Target, a phage XkdN-like protein (possibly just one domain of it): MQEAFYKENAKAFRERECSIAPRFQRDGKEMLWKIRAISQAENAEIWKKSGEDPKRYESMVLAASVVFPDLKGADLQDSYGVMGAENLLEKMLTAGEFASLQEAVEAVNQ

Starting binder, a nanobody of 114 residues: QVQLVESGGGLVQVGGSLRLSCVVSGSEFRSAVIGWYRQAPGKRREMVADIYAFGFTDYAGSVKGRFTISRDNAKKTSYLQMNNVKPEDTGVYYCRLLLDSEYWGQGTQVTVSS

Backbone model:
Amino acid sequence: MQEAFYKENAKAFRERECSIAPRFQRDGKEMLWKIRAISQAENAEIWKKSGEDPKRYESMVLAASVVFPDLKGADLQDSYGVMGAENLLEKMLTAGEFASLQEAVEAVNQ
Amino acid sequence: QVQLVESGGGLVQVGGSLRLSCVVSGSEFRSAVIGWYRQAPGKRREMVADIYAFGFTDYAGSVKGRFTISRDNAKKTSYLQMNNVKPEDTGVYYCRLLLDSEYWGQGTQVTVSS
């Protein structure tokens, strides 16, 4: 039935809670990250905004895919001395944690 | 030094299938945009398909639904699966890697015959 394809009848994009960086904890418990899929329209927009630079594009897709923690939060960015969600990720994560985020984002968009 | 080596080209009958491969060495692969382009005699090189980090793809209208681009980051390889080929698909197919610079392979010939 064609109505199944209407926006109001479709399920929302896939989200996943993932262990990305265990060293971020509250009360001794790891804070999981929430990662979402990106629409093709969002992907195309990010590619253009990146200046068609593959490394900048990759960072921007990573930042856009994170639902929690809120990478756009001013207090969070200020705590790392940066402006911008993609810059925040580079300062806040170890290389291994960053790689874990890349893998999670790749998986959610399969 | 960055190298791109295409393979899998050849003669294929109209309506048939062919799979092209591009093996990349000497460069980061995961972050790169990998593309397949083609050139028929007397025509300019045209985009066929691109695949981005995280697996997003884009296709030329003329191949949409018939061709599928994919990547295997572990093998540093991109594939172009060509199904239901048409005479206008004839040409030299080039692999393109875009990262800090643009890199091209030597090309592999695809010839569609009836």

The site is mostly helical, and residues are numbered sequentially along each chain, not by an antibody scheme. In the binder's CDR2, Phe54 lies against the target's Glu58, Val61, Leu62, Gln102, Val105 and Glu106. Its neighbor Phe56 meets the target's Ile38, Asn43 and Asn109, while Tyr52 rests on the target's Trp47 and Tyr57.

From CDR1, Glu28 and Arg30 form salt bridges with the target's Lys55 and Glu106 respectively, and Ser31 hydrogen bonds to its Glu58. The binder's Val33 and, in CDR3, Leu98 cover the target's Trp47 and Pro54, while Leu99 leans on its Lys55.

Nothing here is measured in a lab: every structure and every effect comes from a prediction model. Each candidate edits the running best, initially the starting binder.

The first candidate changes Arg30 to Lys, Phe54 to Asn and Leu99 to Gly. Given these edits, the model would expect greatly diminished binding. It finds no reliable pose. Losing the Phe54 ring from the target's Val61, Leu62 and Val105 is a plausible cause, though the edits cannot be separated.

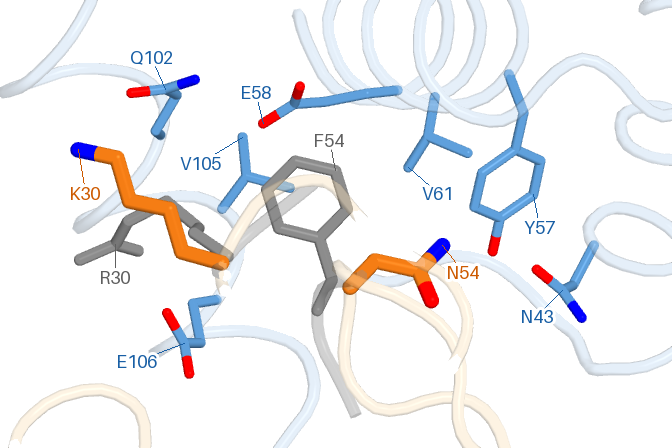
Phe54 to Asn and Arg30 to Lys, overlaid on the earlier pose near the target's Val61, Val105 and Glu106, with old side chains gray, new ones orange and target residues blue. These views use one predicted model apiece and draw its polar contacts as dashes; the discussion ignores those that don't recur across predictions.

Applied to this binder, Glu28 to Asp is predicted to be about neutral. The shorter acid still pairs with the target's Lys55, and the binder's Arg30 picks up a contact with the target's Gln102. Either length seems to serve, and Glu28 stays.

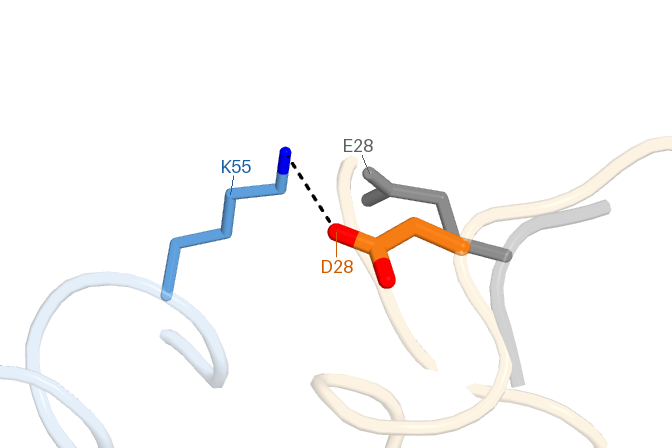
Glu28 to Asp beside the target's Lys55.

Relative to the running best, Tyr52 to Ile, Phe54 to Tyr and Thr57 to Arg make the predicted interaction far weaker. The binder cannot be placed with confidence. Isoleucine removes a ring from the target's Trp47 and Tyr57, tyrosine brings a hydroxyl to a partly oily patch, and arginine adds bulk where threonine only brushed the target's Gln40. Any of these could matter.

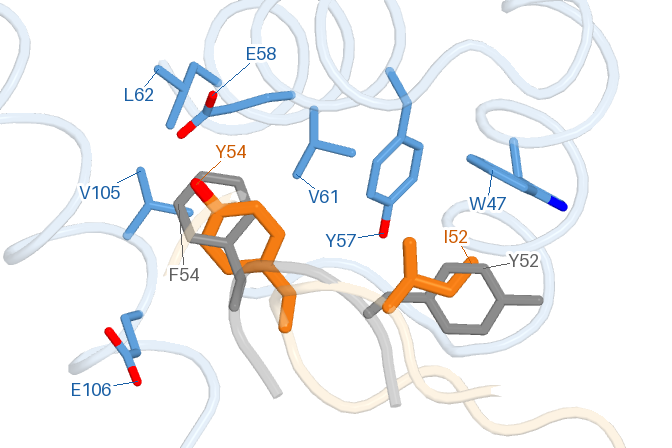
Phe54 to Tyr and Tyr52 to Ile, with the target's Trp47, Tyr57 and Val61.

Tyr52 to Arg is a predicted gain for binding. Arginine keeps the contacts with the target's Trp47 and Tyr57, and its flat, charged tip may suit those rings through cation-pi interactions. Changes elsewhere could also contribute: the binder's Arg30, Asn73 and Asp100 gain, respectively, contact with the target's Gln102, a hydrogen bond to Glu106 and a salt bridge with Lys55. The binder's Glu28 loses its salt bridge, and Leu98 leaves the target's Trp47. This becomes the running best.

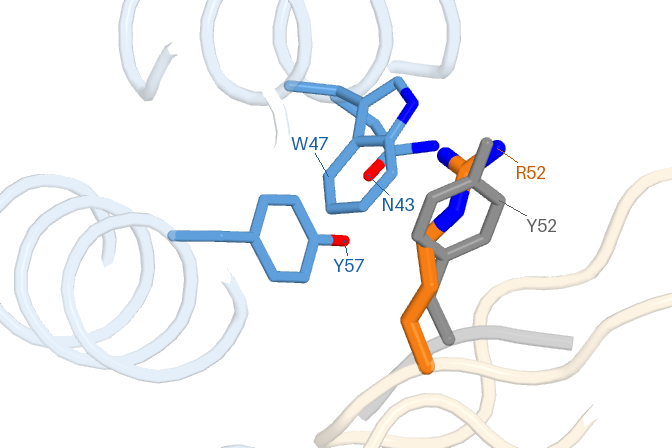
Tyr52 to Arg beside the target's Trp47 and Tyr57.

With Ser31 to Tyr, Val33 to Met and Phe56 to His, the model expects much poorer binding. No trustworthy pose emerges. Larger side chains may crowd the target's Glu58 and Trp47, while histidine offers its Ile38 a more polar ring.

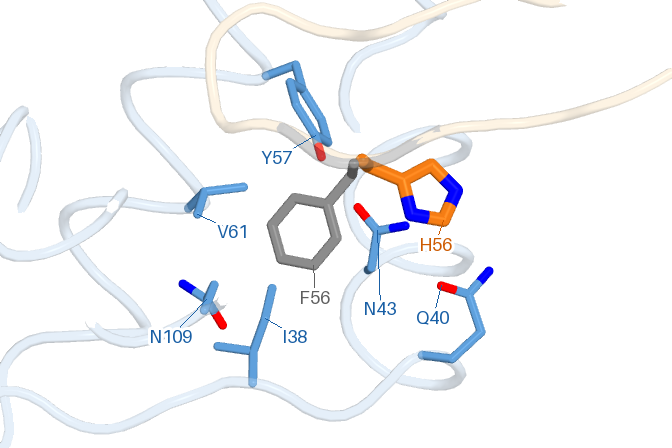
Phe56 to His, overlaid on the earlier pose near the target's Ile38, Asn43 and Asn109.

Ala53 to His is predicted to be detrimental to binding. Alanine touches the target's Glu58, and histidine extends to Pro54 and Tyr57 too. But the binder's Ser31 loses its hydrogen bond, Arg30 leaves the target's Gln102, and Leu99 leaves the target's Lys55. The extra bulk probably nudges neighboring loops out of position, so alanine stays.

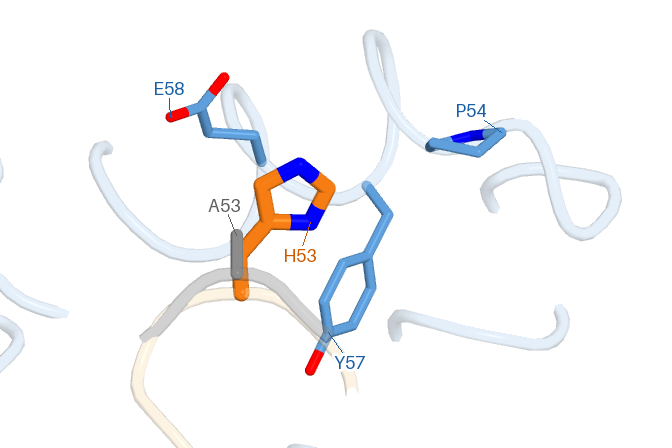
Ala53 to His among the target's Pro54, Tyr57 and Glu58.

Phe54 to Ser, Phe56 to Leu and Leu98 to Pro make the modelled interaction far weaker. The model cannot settle on a pose. Both of these CDR2 rings are gone, and proline may distort the backbone beside the target's Pro54.

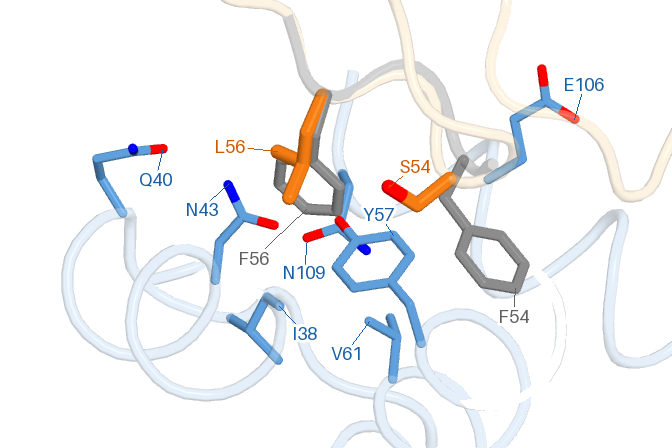
Phe54 to Ser and Phe56 to Leu, overlaid on the earlier pose near the target's Ile38, Val61 and Asn109.

Glu28 to Asp, Phe54 to Arg and Phe56 to Met amount to a large predicted loss. Again the placement is uncertain. The acid swap was neutral earlier, so suspicion falls on trading the rings for flexible chains, one of them charged and facing the target's Val61 and Leu62.

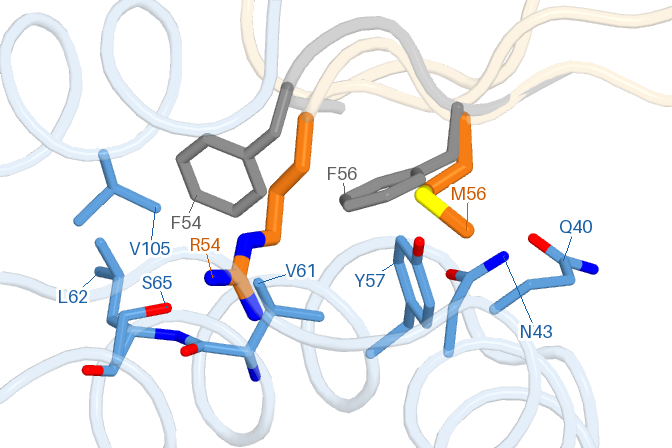
Phe54 to Arg and Phe56 to Met, overlaid on the earlier pose near the target's Val61, Leu62 and Val105.

Given Phe56 to Gln alone, the model would expect sharply diminished binding. This single edit is enough to leave no dependable pose. An amide might seem a good partner for the target's Asn43 and Asn109, but the result suggests that they and Ile38 favor a broad, largely nonpolar ring.

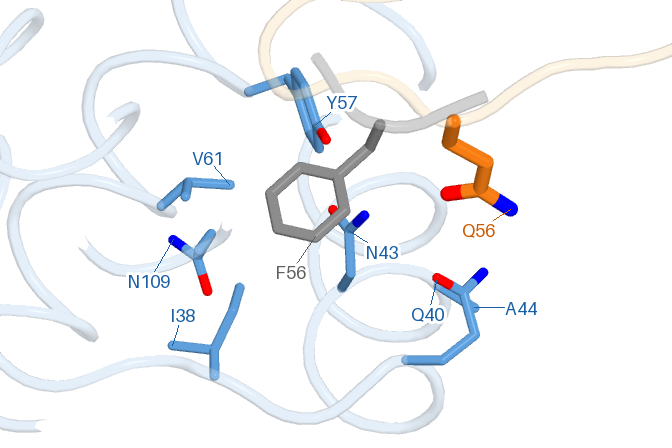
Phe56 to Gln, with the target's Ile38, Asn43 and Asn109.

Applied together, Glu28 to Asp, Arg52 to Asn and Gly55 to Ser are predicted to be very harmful to binding. No convincing complex forms in the model. The binder's Glu28 and Gly55 had little or no contact, which points tentatively to asparagine being too short to cover the target's Trp47 and Tyr57.

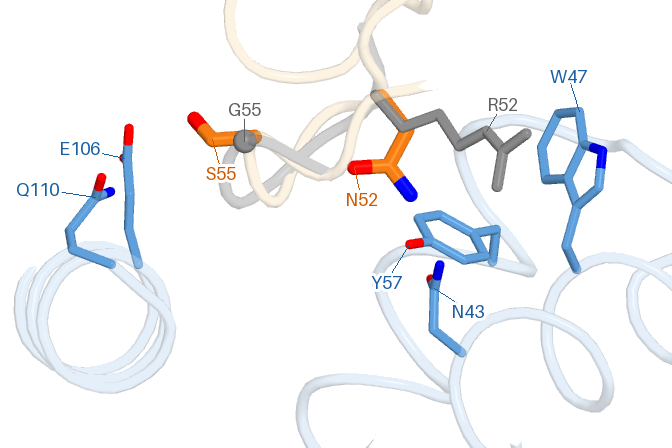
Arg52 to Asn and Gly55 to Ser, overlaid on the earlier pose near the target's Trp47, Tyr57 and Glu106.

Ile34 to Val, Arg52 to Gly and Leu98 to Arg make the predicted interaction much weaker. The pose is unresolved. Ile34 had no lasting contact, but glycine leaves nothing against the target's Trp47 and Tyr57, and arginine puts a charge where leucine met its Pro54.

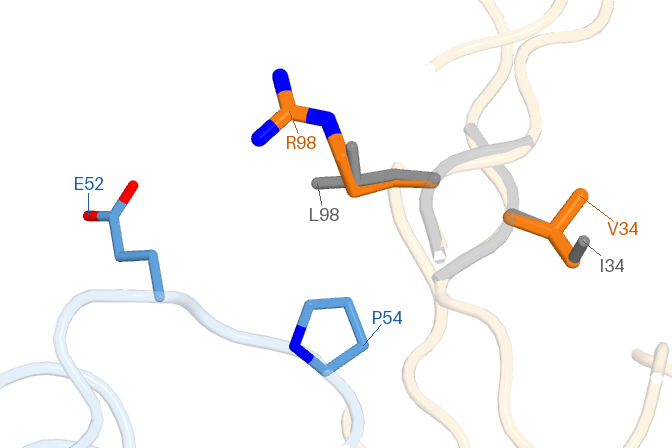
Leu98 to Arg and Ile34 to Val, overlaid on the earlier pose near the target's Glu52 and Pro54.

Leu98 to Trp is roughly binding-neutral in the prediction. The larger ring keeps contact with the target's Pro54 and also reaches its Trp47 and Glu52. There appears to be room here, but the added contact brings no clear benefit, and leucine stays.

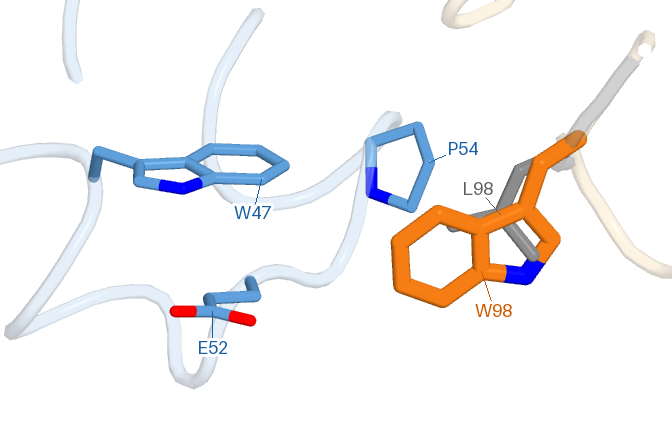
Leu98 to Trp beside the target's Trp47, Glu52 and Pro54.

With Ser31 to His, Arg52 to Lys and Asp100 to Phe, expected binding falls steeply. The model offers no secure placement. Lysine keeps arginine's charge without its flat tip, while the other edits remove the serine that bonded to the target's Glu58 and the acid paired with its Lys55.

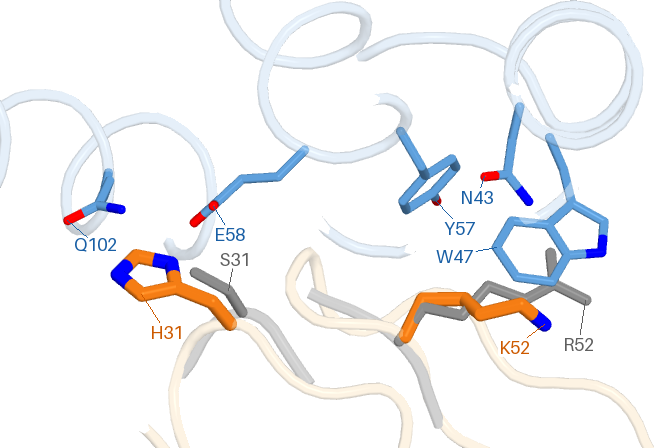
Ser31 to His and Arg52 to Lys, overlaid on the earlier pose near the target's Trp47, Tyr57 and Glu58.

Arg30 to Lys, Ala53 to Arg and Leu99 to Ser are predicted to be strongly detrimental. Here there is a pose to read. The new Arg53 forms salt bridges with the target's Glu58 and Glu106, but Lys30 holds none of Arg30's contacts with the target's Gln102, Glu103 and Glu106. Ser99 leaves the target's Lys55 and only grazes its Pro54, and the binder's Asn73 loses its hydrogen bond. The new charge pairs apparently cannot repay these losses.

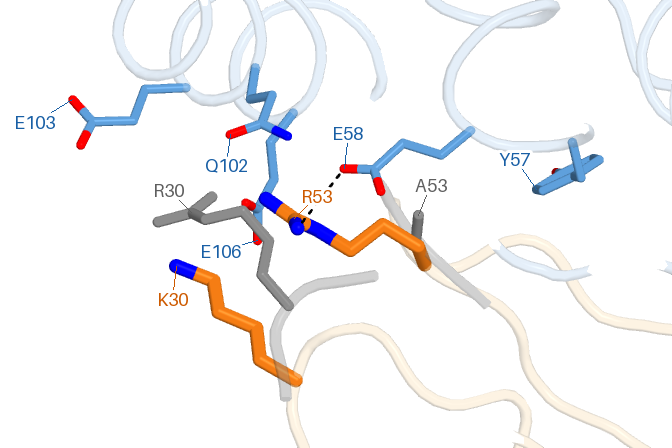
Ala53 to Arg and Arg30 to Lys, with the target's Glu58, Glu103 and Glu106.

Against the running best, Arg30 to Val, Val33 to Tyr and Leu99 to Ile make the computed interaction far weaker. No firm pose is found. Valine cannot pair with the target's glutamates, and tyrosine may be too large beside its Trp47 and Pro54.

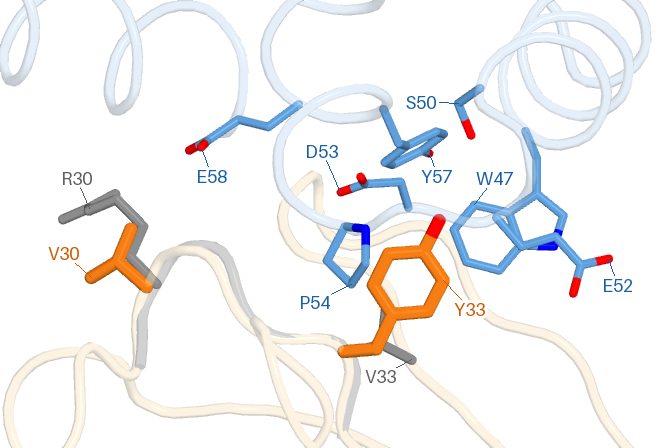
Val33 to Tyr and Arg30 to Val, overlaid on the earlier pose near the target's Trp47, Pro54 and Glu58.

Arg30 to Trp with Phe56 to Gln is a heavy predicted loss. The binder again lacks a reliable position. Glutamine at 56 did that on its own, so this candidate says little about tryptophan at 30.

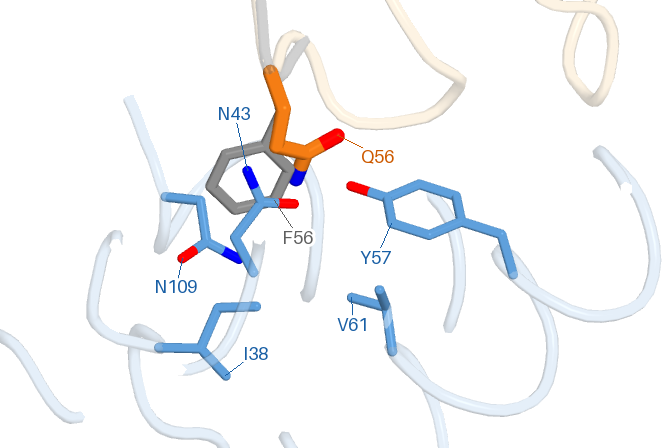
Phe56 to Gln, overlaid on the earlier pose near the target's Ile38, Asn43 and Asn109.

Given Gly55 to Arg and Leu99 to Tyr, the model would expect improved binding. Where glycine had no steady partner, Arg55 lies against the target's Glu106 and forms a salt bridge with it, although the binder's Asn73 loses its hydrogen bond there. Tyr99 keeps leucine's contact with the target's Lys55, offering a ring to that long side chain. Either edit could be responsible, and both enter the running best.

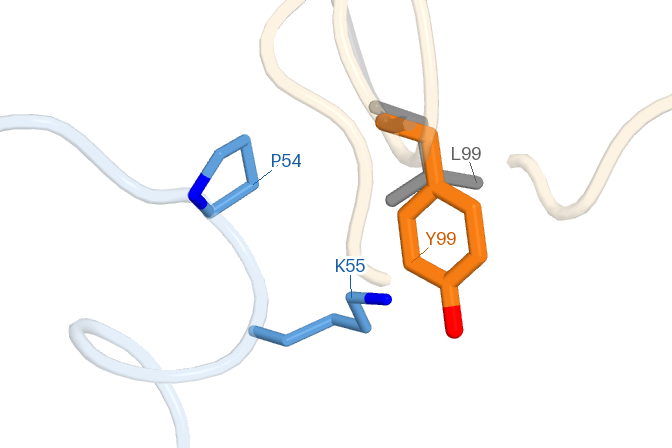
Leu99 to Tyr beside the target's Pro54 and Lys55.

Applied to this binder, Arg52 to Phe, Phe56 to Tyr and Ser101 to Gly are predicted to be beneficial. Phe52 keeps the contacts with the target's Trp47 and Tyr57, so a positive charge seems unnecessary there. Tyr56 preserves the ring's contacts, adds the target's Val61 and hydrogen bonds to the backbone of its Ile38. New backbone hydrogen bonds link the binder's Phe54 and Arg55 to the target's Asn109, and Thr57 to the target's Gln40. Position 101 has no steady contact before or after. CDR2 seems better seated, though no one edit can be credited, and all three are kept.

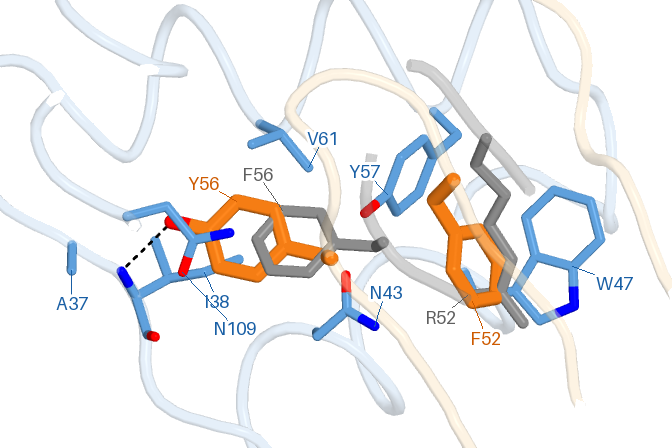
Phe56 to Tyr and Arg52 to Phe, with the target's Ile38, Trp47, Tyr57 and Val61.

That candidate is the best overall. With Phe52, Arg55, Tyr56, Tyr99 and Gly101, it has a confidently modelled interface and is predicted to bind far better than the start.

Final binder: QVQLVESGGGLVQVGGSLRLSCVVSGSEFRSAVIGWYRQAPGKRREMVADIFAFRYTDYAGSVKGRFTISRDNAKKTSYLQMNNVKPEDTGVYYCRLLYDGEYWGQGTQVTVSS

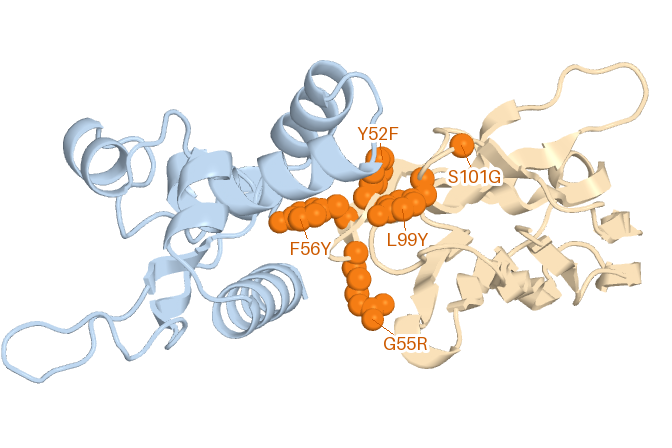
The final complex, with the target pale blue, the binder pale orange and side chains that differ from the start as orange spheres.

For this target, the predictions favor an aromatic CDR2. The clearest case is binder position 56, where Phe or Tyr serves and glutamine does not. Phe54 covers the target's patch around Val61, Leu62 and Val105, and every candidate replacing it fares badly, though always with other edits present. Position 52 appears to want a large side chain with a flat face, such as Arg or Phe, against the target's Trp47 and Tyr57.

Around that core, the favored design has Arg55 paired with the target's Glu106, Asp100 and Tyr99 at its Lys55, and Leu98 on its Pro54. Small residues remain at binder positions 31, 33 and 53, with Ser31 bonded to the target's Glu58. The predictions discourage bulk at 53, stripping the rings from 54 and 56, and adding contacts that displace the ones already in place.